The target is a PRC-barrel domain protein from Streptomycetaceae, possibly one domain of a longer chain. Its site spans helices and loops, mixing proline-rich and aromatic patches with acidic side chains.

Target sequence: MSEQRHDVDLWTYRDASGHRVGADLVGFHVEAEDGPIGKVDRMAEDFGPQYLVVDTAPWIFHHRVLLPAVTVREVDLERRTVRVDRSKEEIGAAPPLVRAEQHTDLDLRAELALYYGPFYGGRLP

Starting design, a helical minibinder of 79 residues: SEEKLLAFWLDSHARVMGRHYREFYPENRDLLLRIIEKQREDAPELVREVKRIAEEAEGDPERFYRELERYGRRVLAAR

The two are predicted to dock like this:
Amino acid sequence: MSEQRHDVDLWTYRDASGHRVGADLVGFHVEAEDGPIGKVDRMAEDFGPQYLVVDTAPWIFHHRVLLPAVTVREVDLERRTVRVDRSKEEIGAAPPLVRAEQHTDLDLRAELALYYGPFYGGRLP
Amino acid sequence: SEEKLLAFWLDSHARVMGRHYREFYPENRDLLLRIIEKQREDAPELVREVKRIAEEAEGDPERFYRELERYGRRVLAAR
């Protein structure tokens, strides 16, 4: 368990995602396992915890969600699409990002870690 | 409205947590209470009711999520 590299857990892009540091994903379509959820509105700063803020369709209470970098399964530059490995329901049930500026809020990121952690931290091959 | 949007989220959140993560009770209850506290200004009545449901359910996750679902559906259905 301690060798599971939990220090690269929620807030680091997976090597398999194909994301390159410095690539601008703003405006890319975002697809969950069961369909599109919106477009990338903002990316984290180059240093520190990595994540995407996604402007979602109005099917959820807030129109933005914060997706930790670990959720990104694939970045498709040709189709301008980010594919994530969570369902729409799982993404929509996450702690909400009510105002855009909250993406730097440490409390919100702690809440997201508590929410998303079970999907990733306890499931190693 | 903000209350209706929050009620929709509450219903989804309760469904995910109650169906898939019951073994994480009461941690997922405490997470929910922490989240909704931030929405107090926008939906004070909803926040009050969720807290009441948490108190009345005590340590019973099945009761907690059942009553949350009922409350969320009531808010979404009524006007």

The binder's first helix lies against target Ile60, Phe61, Tyr115 and the stretch from Glu89 to Pro96. The following loop meets target Pro118 and Phe119, and the second helix faces the region around target Glu111. All structures and binding outcomes here are computational predictions rather than observations. Changes are always to the binder, and the contact partners named are always the target's.

## Candidate 1

F24Q replaces a loop phenylalanine resting on Pro118, and K38R a second-helix lysine paired with Glu111. The candidate is predicted to perform better than the starting design and becomes the incumbent. Gln24 only grazes Pro118, while Arg38 forms salt bridges with Asp105 and Glu111 and lies against Asp107 and Leu108. Its broad guanidinium probably suits this acidic patch, though neither change is isolated.

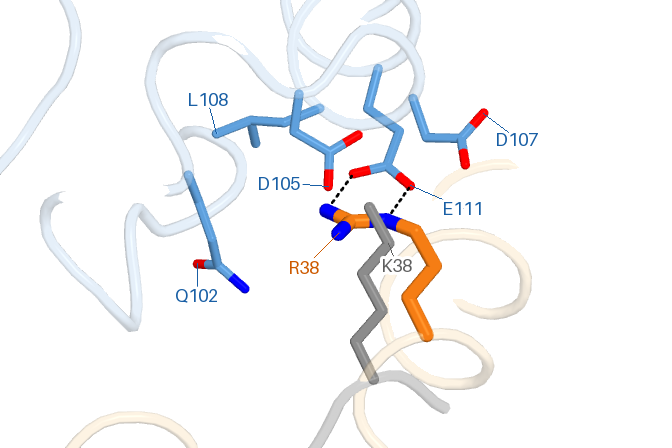
K38R near Asp105 and Glu111, with the old side chain gray, the new one orange and target residues blue. Here and below, any dashes link polar atoms that lie close in one sampled model; only those that persist from model to model count as bonds in the text.

## Candidate 2

F8L, R19Y and D42W alter a first-helix ring touching Ile60 and residues that form salt bridges with Glu89 and Arg99, respectively. The prediction is reduced binding. Leu8 brushes Phe61, Tyr19 finds no lasting partner, and Trp42 meets Val98. That new packing apparently cannot repay the lost aromatic contact and charge pairs.

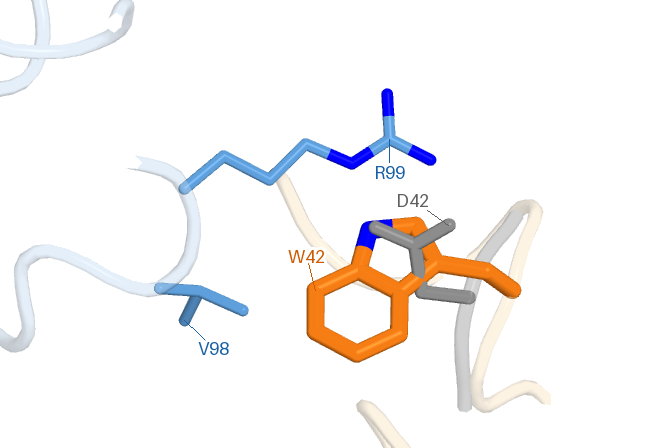
D42W beside target Val98 and Arg99.

## Candidate 3

F8Y adds a hydroxyl to the ring on Ile60, D11L alters a noncontacting residue, and R38K replaces the arginine in the acidic patch. Benchmarked against the incumbent, this ranks far lower for predicted binding. Tyr8 loses Ile60, while Lys38 keeps the salt bridges without the packing, suggesting that shape matters alongside aromaticity and charge.

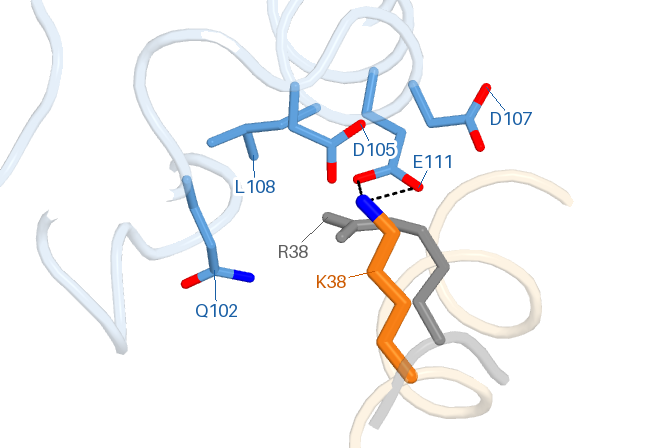
R38K with target Asp105, Leu108 and Glu111.

## Candidate 4

F8N and R38K revisit the Ile60 and acidic-patch contacts, while Q24F and Q39N replace glutamines grazing Pro118 and Val98. Modelled binding is severely impaired. Phe24 reaches Leu124, but Asn8 only skims Phe61, Asn39 is disengaged, and Lys38 makes salt bridges alone. Lost packing at binder positions 8 and 38 is a plausible cause.

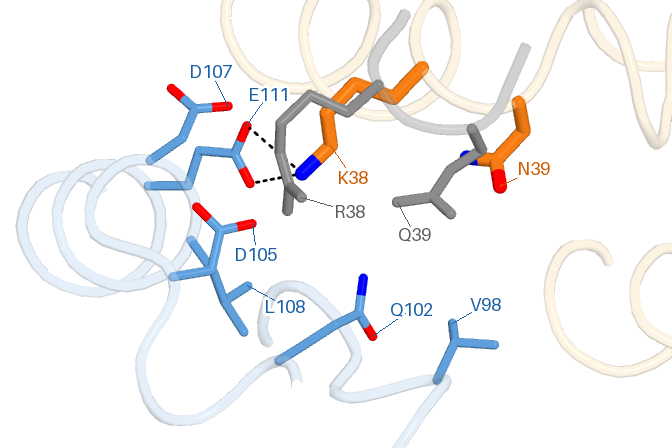
R38K and Q39N near target Val98, Asp107 and Glu111.

## Candidate 5

Y21F alters a loop tyrosine that touches Phe119 and hydrogen-bonds to Glu90. In the second helix, I35T replaces a contact with Pro95 and Glu111, and Q39Y a glancing one with Val98. The result is a computed gain in affinity, and all are kept.

Phe21 covers Pro118 and Phe119, and Thr35 retains Pro95 while hydrogen-bonding to Glu111. Tyr39 lies on Val98 and hydrogen-bonds to Gln102 and the Pro96 backbone. Combining packing with hydroxyl groups seems to suit this partly polar surface.

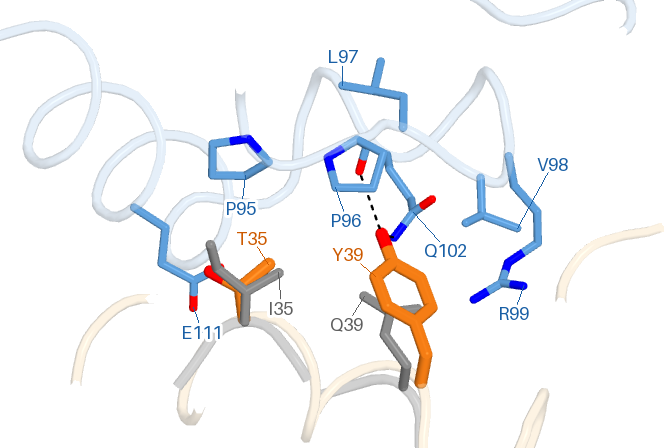
Q39Y and I35T among target Pro95, Val98, Gln102 and Glu111.

## Candidate 6

E2L replaces a glutamate touching Val98 and paired with Arg99, while H20E, R22P and N28M alter residues without stable partners. This candidate is predicted to outperform the incumbent and takes its place. Leu2 keeps Val98, and Met28 reaches Leu124. Added hydrophobic contact may outweigh both the lost charge pairing and binder Glu20's proximity to the similarly charged Glu90.

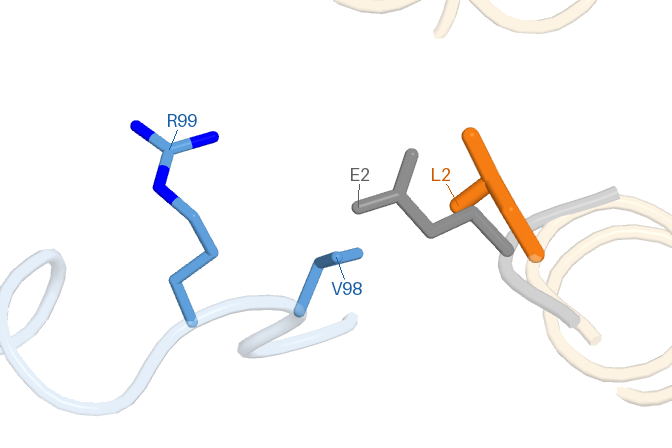
E2L beside target Val98 and Arg99.

## Candidate 7

F8T replaces the ring now on Trp59 and Ile60, and V16Q a first-helix valine against Glu89, Glu90 and Ala93. The predicted effect is weaker binding. The binder shifts, putting Thr8 on Ala93 and Gln16 loosely near Tyr115, and its Trp9 loses hydrogen bonds to the target backbone. The original nonpolar pair probably helps seat the helix.

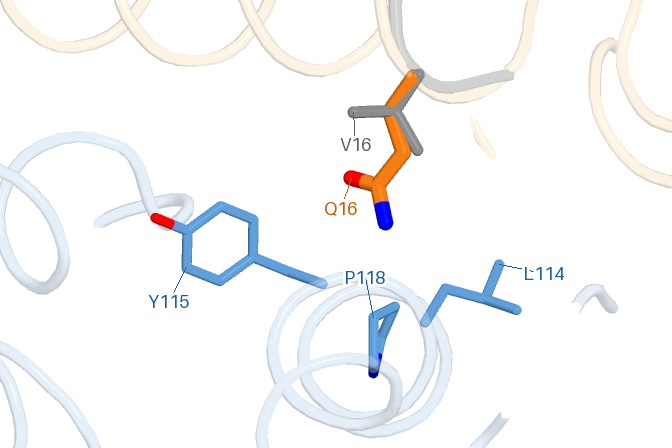
V16Q near target Leu114, Tyr115 and Pro118, with the old binder overlaid on the new pose.

## Candidate 8

G18S, R40E and R73E alter residues in the first, second and fourth helices, none in steady contact. The candidate ranks about equally for predicted binding, so the incumbent stays. The new side chains also lack partners, which likely explains why even charge reversals are tolerated.

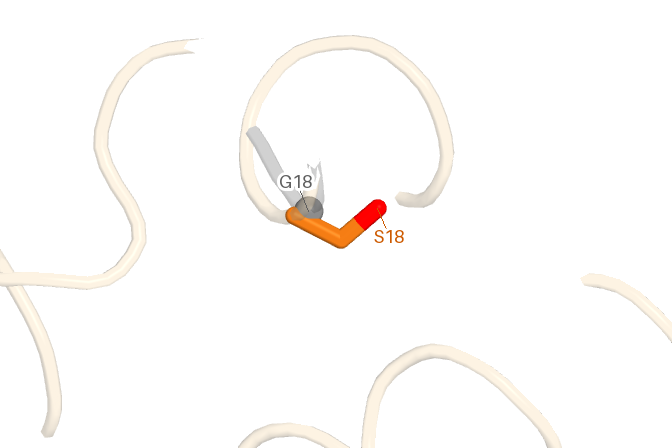
G18S, with no target residue close enough to draw.

## Candidate 9

L2E and S12R alter contacts with Val98 and Ala93, while T35I and R38Y replace polar partners of Glu111. The calculation gives a large loss in affinity. In a shifted pose, Arg12 pairs with Glu111, Ile35 and Tyr38 move to Pro118, and Glu2 is disengaged. Relocating the positive charge may pull the binder out of register.

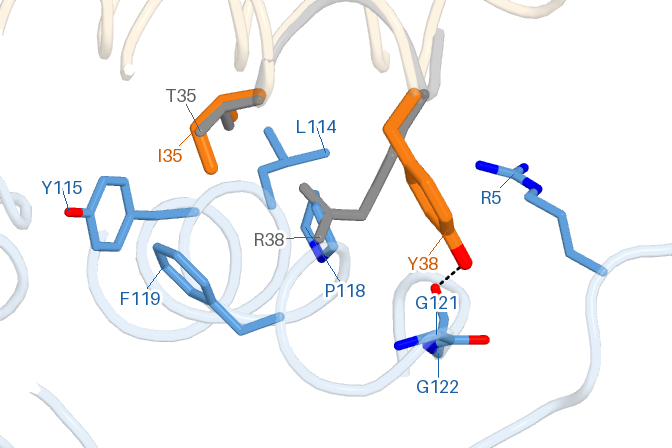
R38Y and T35I near target Pro118, Phe119 and Gly122, with the old binder overlaid on the new pose.

## Candidate 10

L6A trims a leucine grazing Pro96, V16M enlarges the valine by Ala93, and R19H replaces an arginine paired with Glu89. Predicted binding is greatly impaired. Met16 extends to Tyr115 and Phe119, but Ala6 and His19 hold no contact. The missing salt bridge may be responsible, or methionine may fit poorly despite its reach.

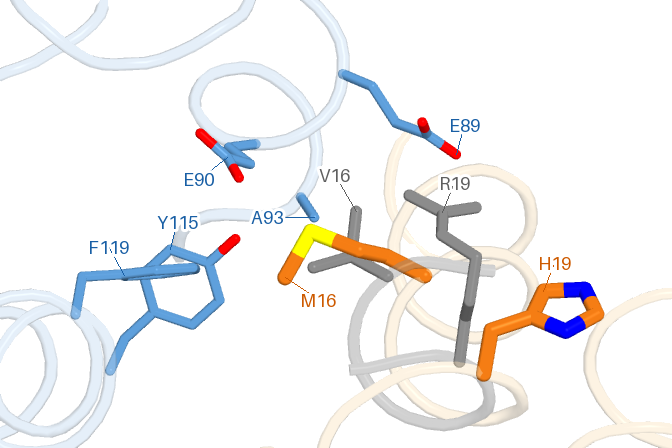
V16M and R19H with target Glu89, Ala93, Tyr115 and Phe119.

## Candidate 11

V16E alters the valine beside Glu89 and Glu90, L31M a second-helix leucine on Glu111, Leu114 and Tyr115, and Y39K the tyrosine at Val98 and Gln102. The candidate is predicted to perform far worse than the incumbent. It cannot be placed reliably, so repulsion between binder Glu16 and the target glutamates is only a chemical guess.

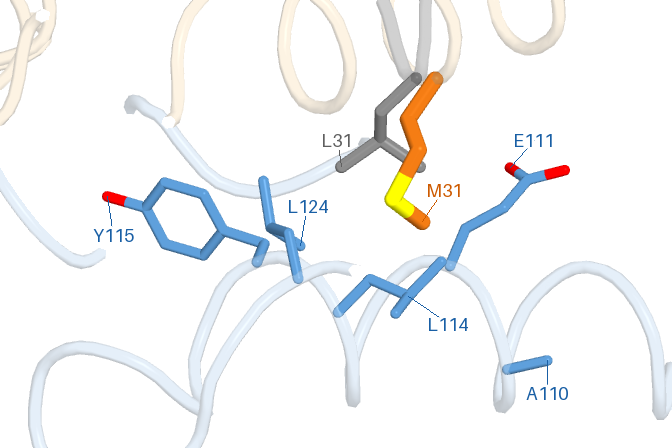
L31M near target Glu111, Leu114 and Tyr115, with the variant overlaid on the earlier design's pose.

## Candidate 12

Q24R and M28Q replace residues touching Leu124, and T35I and R38A replace partners of Glu111. The prediction is sharply reduced binding. No dependable arrangement emerges to explain it, although neither isoleucine nor alanine could preserve the side-chain polar bonds to Glu111.

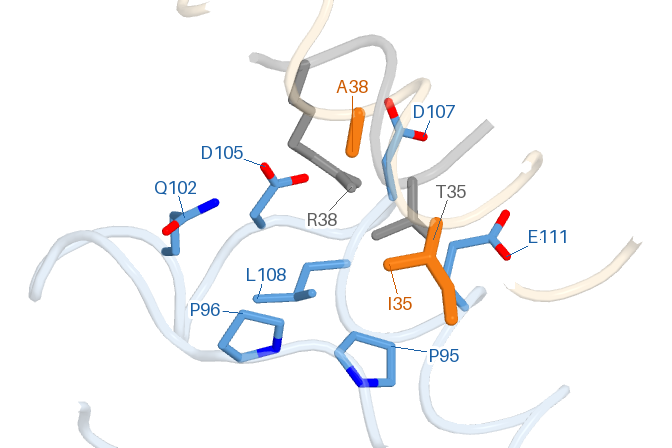
T35I and R38A with target Pro95, Leu108 and Glu111.

## Candidate 13

R15Q neutralizes a first-helix arginine paired with Glu89, and Y39F removes the hydroxyl bonded to Gln102. Against the incumbent, this ranks much lower for computed binding. Gln15 scarcely reaches Glu89, while Phe39 keeps only Val98. With the ring still packed, the lost polar interactions are the likely cause, though their shares are unknown.

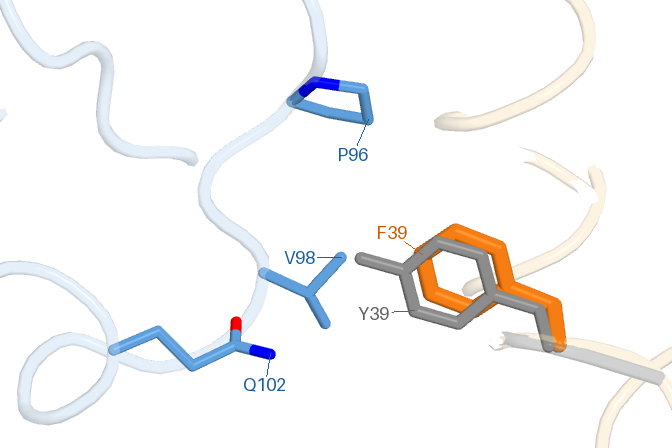
Y39F beside target Pro96, Val98 and Gln102.

## Candidate 14

L2F and R19M alter contacts with Val98 and Glu89. L31R replaces the leucine on Glu111, Leu114 and Tyr115, and R34L an arginine skimming that patch. Binding is heavily impaired in the prediction. Phe2 retains Val98, Arg31 keeps only Leu114, Met19 and Leu34 are disengaged, and packing on Leu124 disappears. Losing a salt bridge and putting charge on a largely nonpolar patch could both contribute.

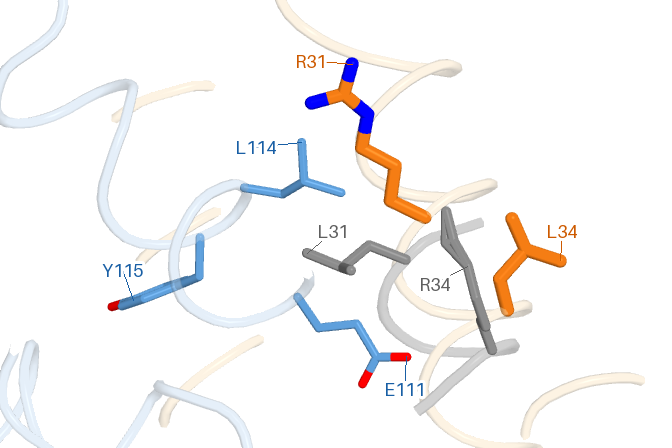
L31R and R34L facing target Glu111, Leu114 and Tyr115.

## Candidate 15

S12N enlarges the serine on Ala93, and M28W the methionine on Leu124. Computed affinity falls steeply. Asn12 meets Gly92 and Trp28 spreads over Tyr115, Pro118 and Leu124, but binder His13 loses Tyr115 and binder Val16 loses Glu90. The extra bulk may disturb the first helix's fit.

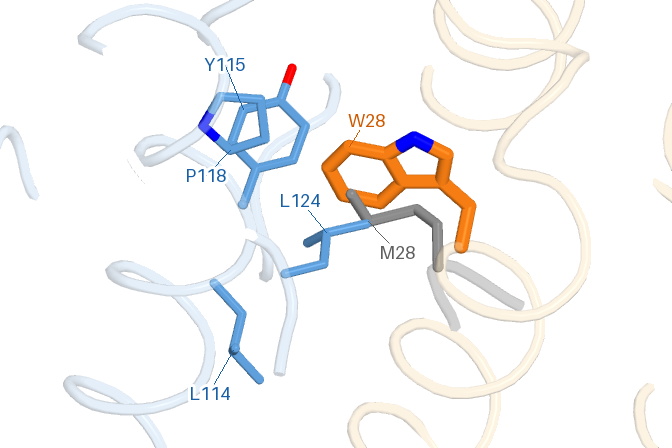
M28W among target Tyr115, Pro118 and Leu124.

## Candidate 16

F8N replaces the ring on Trp59 and Ile60, Q24D a contact with Leu124, R38K the arginine on Leu108 and Glu111, and R48E a noncontacting third-helix residue. The candidate is expected to bind far worse than the incumbent. Asn8 and Glu48 lack partners, Asp24 brushes Pro118, and Lys38 retains only Glu111. Lost packing again seems the likeliest explanation.

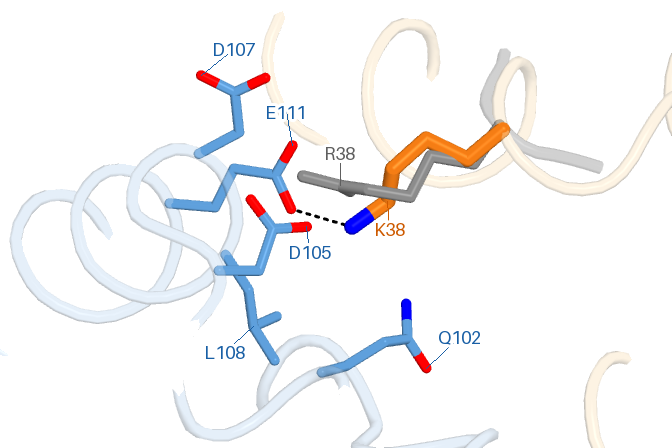
R38K near target Leu108 and Glu111.

## Candidate 17

F8R puts charge where the ring meets Trp59 and Ile60, and R38Q neutralizes the arginine paired with Glu111. The prediction is much weaker binding. Arg8 lies against His62 and Gln38 hydrogen-bonds to Gln102, apparently poor substitutes for aromatic packing and a salt bridge.

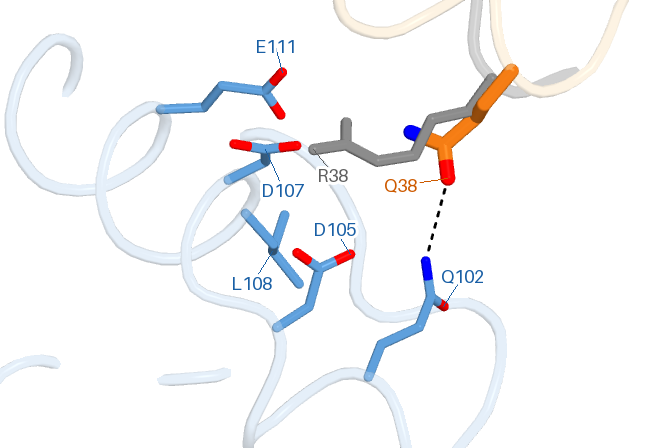
R38Q with target Gln102, Leu108 and Glu111.

## The resulting design

The best design is candidate 6, predicted to bind far better than the start. It carries E2L, H20E, Y21F, R22P, F24Q, N28M, I35T, K38R and Q39Y.

Final sequence: SLEKLLAFWLDSHARVMGREFPEQYPEMRDLLLRTIERYREDAPELVREVKRIAEEAEGDPERFYRELERYGRRVLAAR

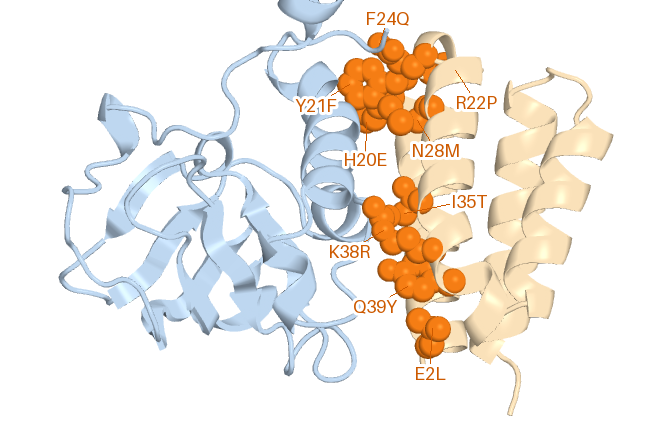
The final complex, with the target pale blue, the binder pale orange and side chains that differ from the start as orange spheres.

## What this target wants

Because changes always come in groups, preferences at single positions are inferences. Along the binder's first helix, the predictions favor Phe8 against Trp59 and Ile60, compact Ser12 and Val16 by Ala93, and positive Arg15 and Arg19 facing Glu89. Binder Trp9 and His13 hydrogen-bond to the target backbone around Ala93 and look central, though neither is varied.

Further along the binder, they favor hydrophobic Phe21 on Pro118 and Phe119, Met28 on Leu124, and Leu31 on Leu114 and Tyr115. The rest of the second helix does best with side chains that both pack and form polar bonds: Thr35 and Arg38 toward Glu111, and Tyr39 across Val98 to Gln102.

The predictions tolerate the changes tried at noncontacting binder positions 18, 40 and 73. They disfavor candidates that replace binder Phe8 or Arg38, even conservatively, enlarge positions 12 or 16, or give up the polar bonds to target Glu89, Gln102 and Glu111.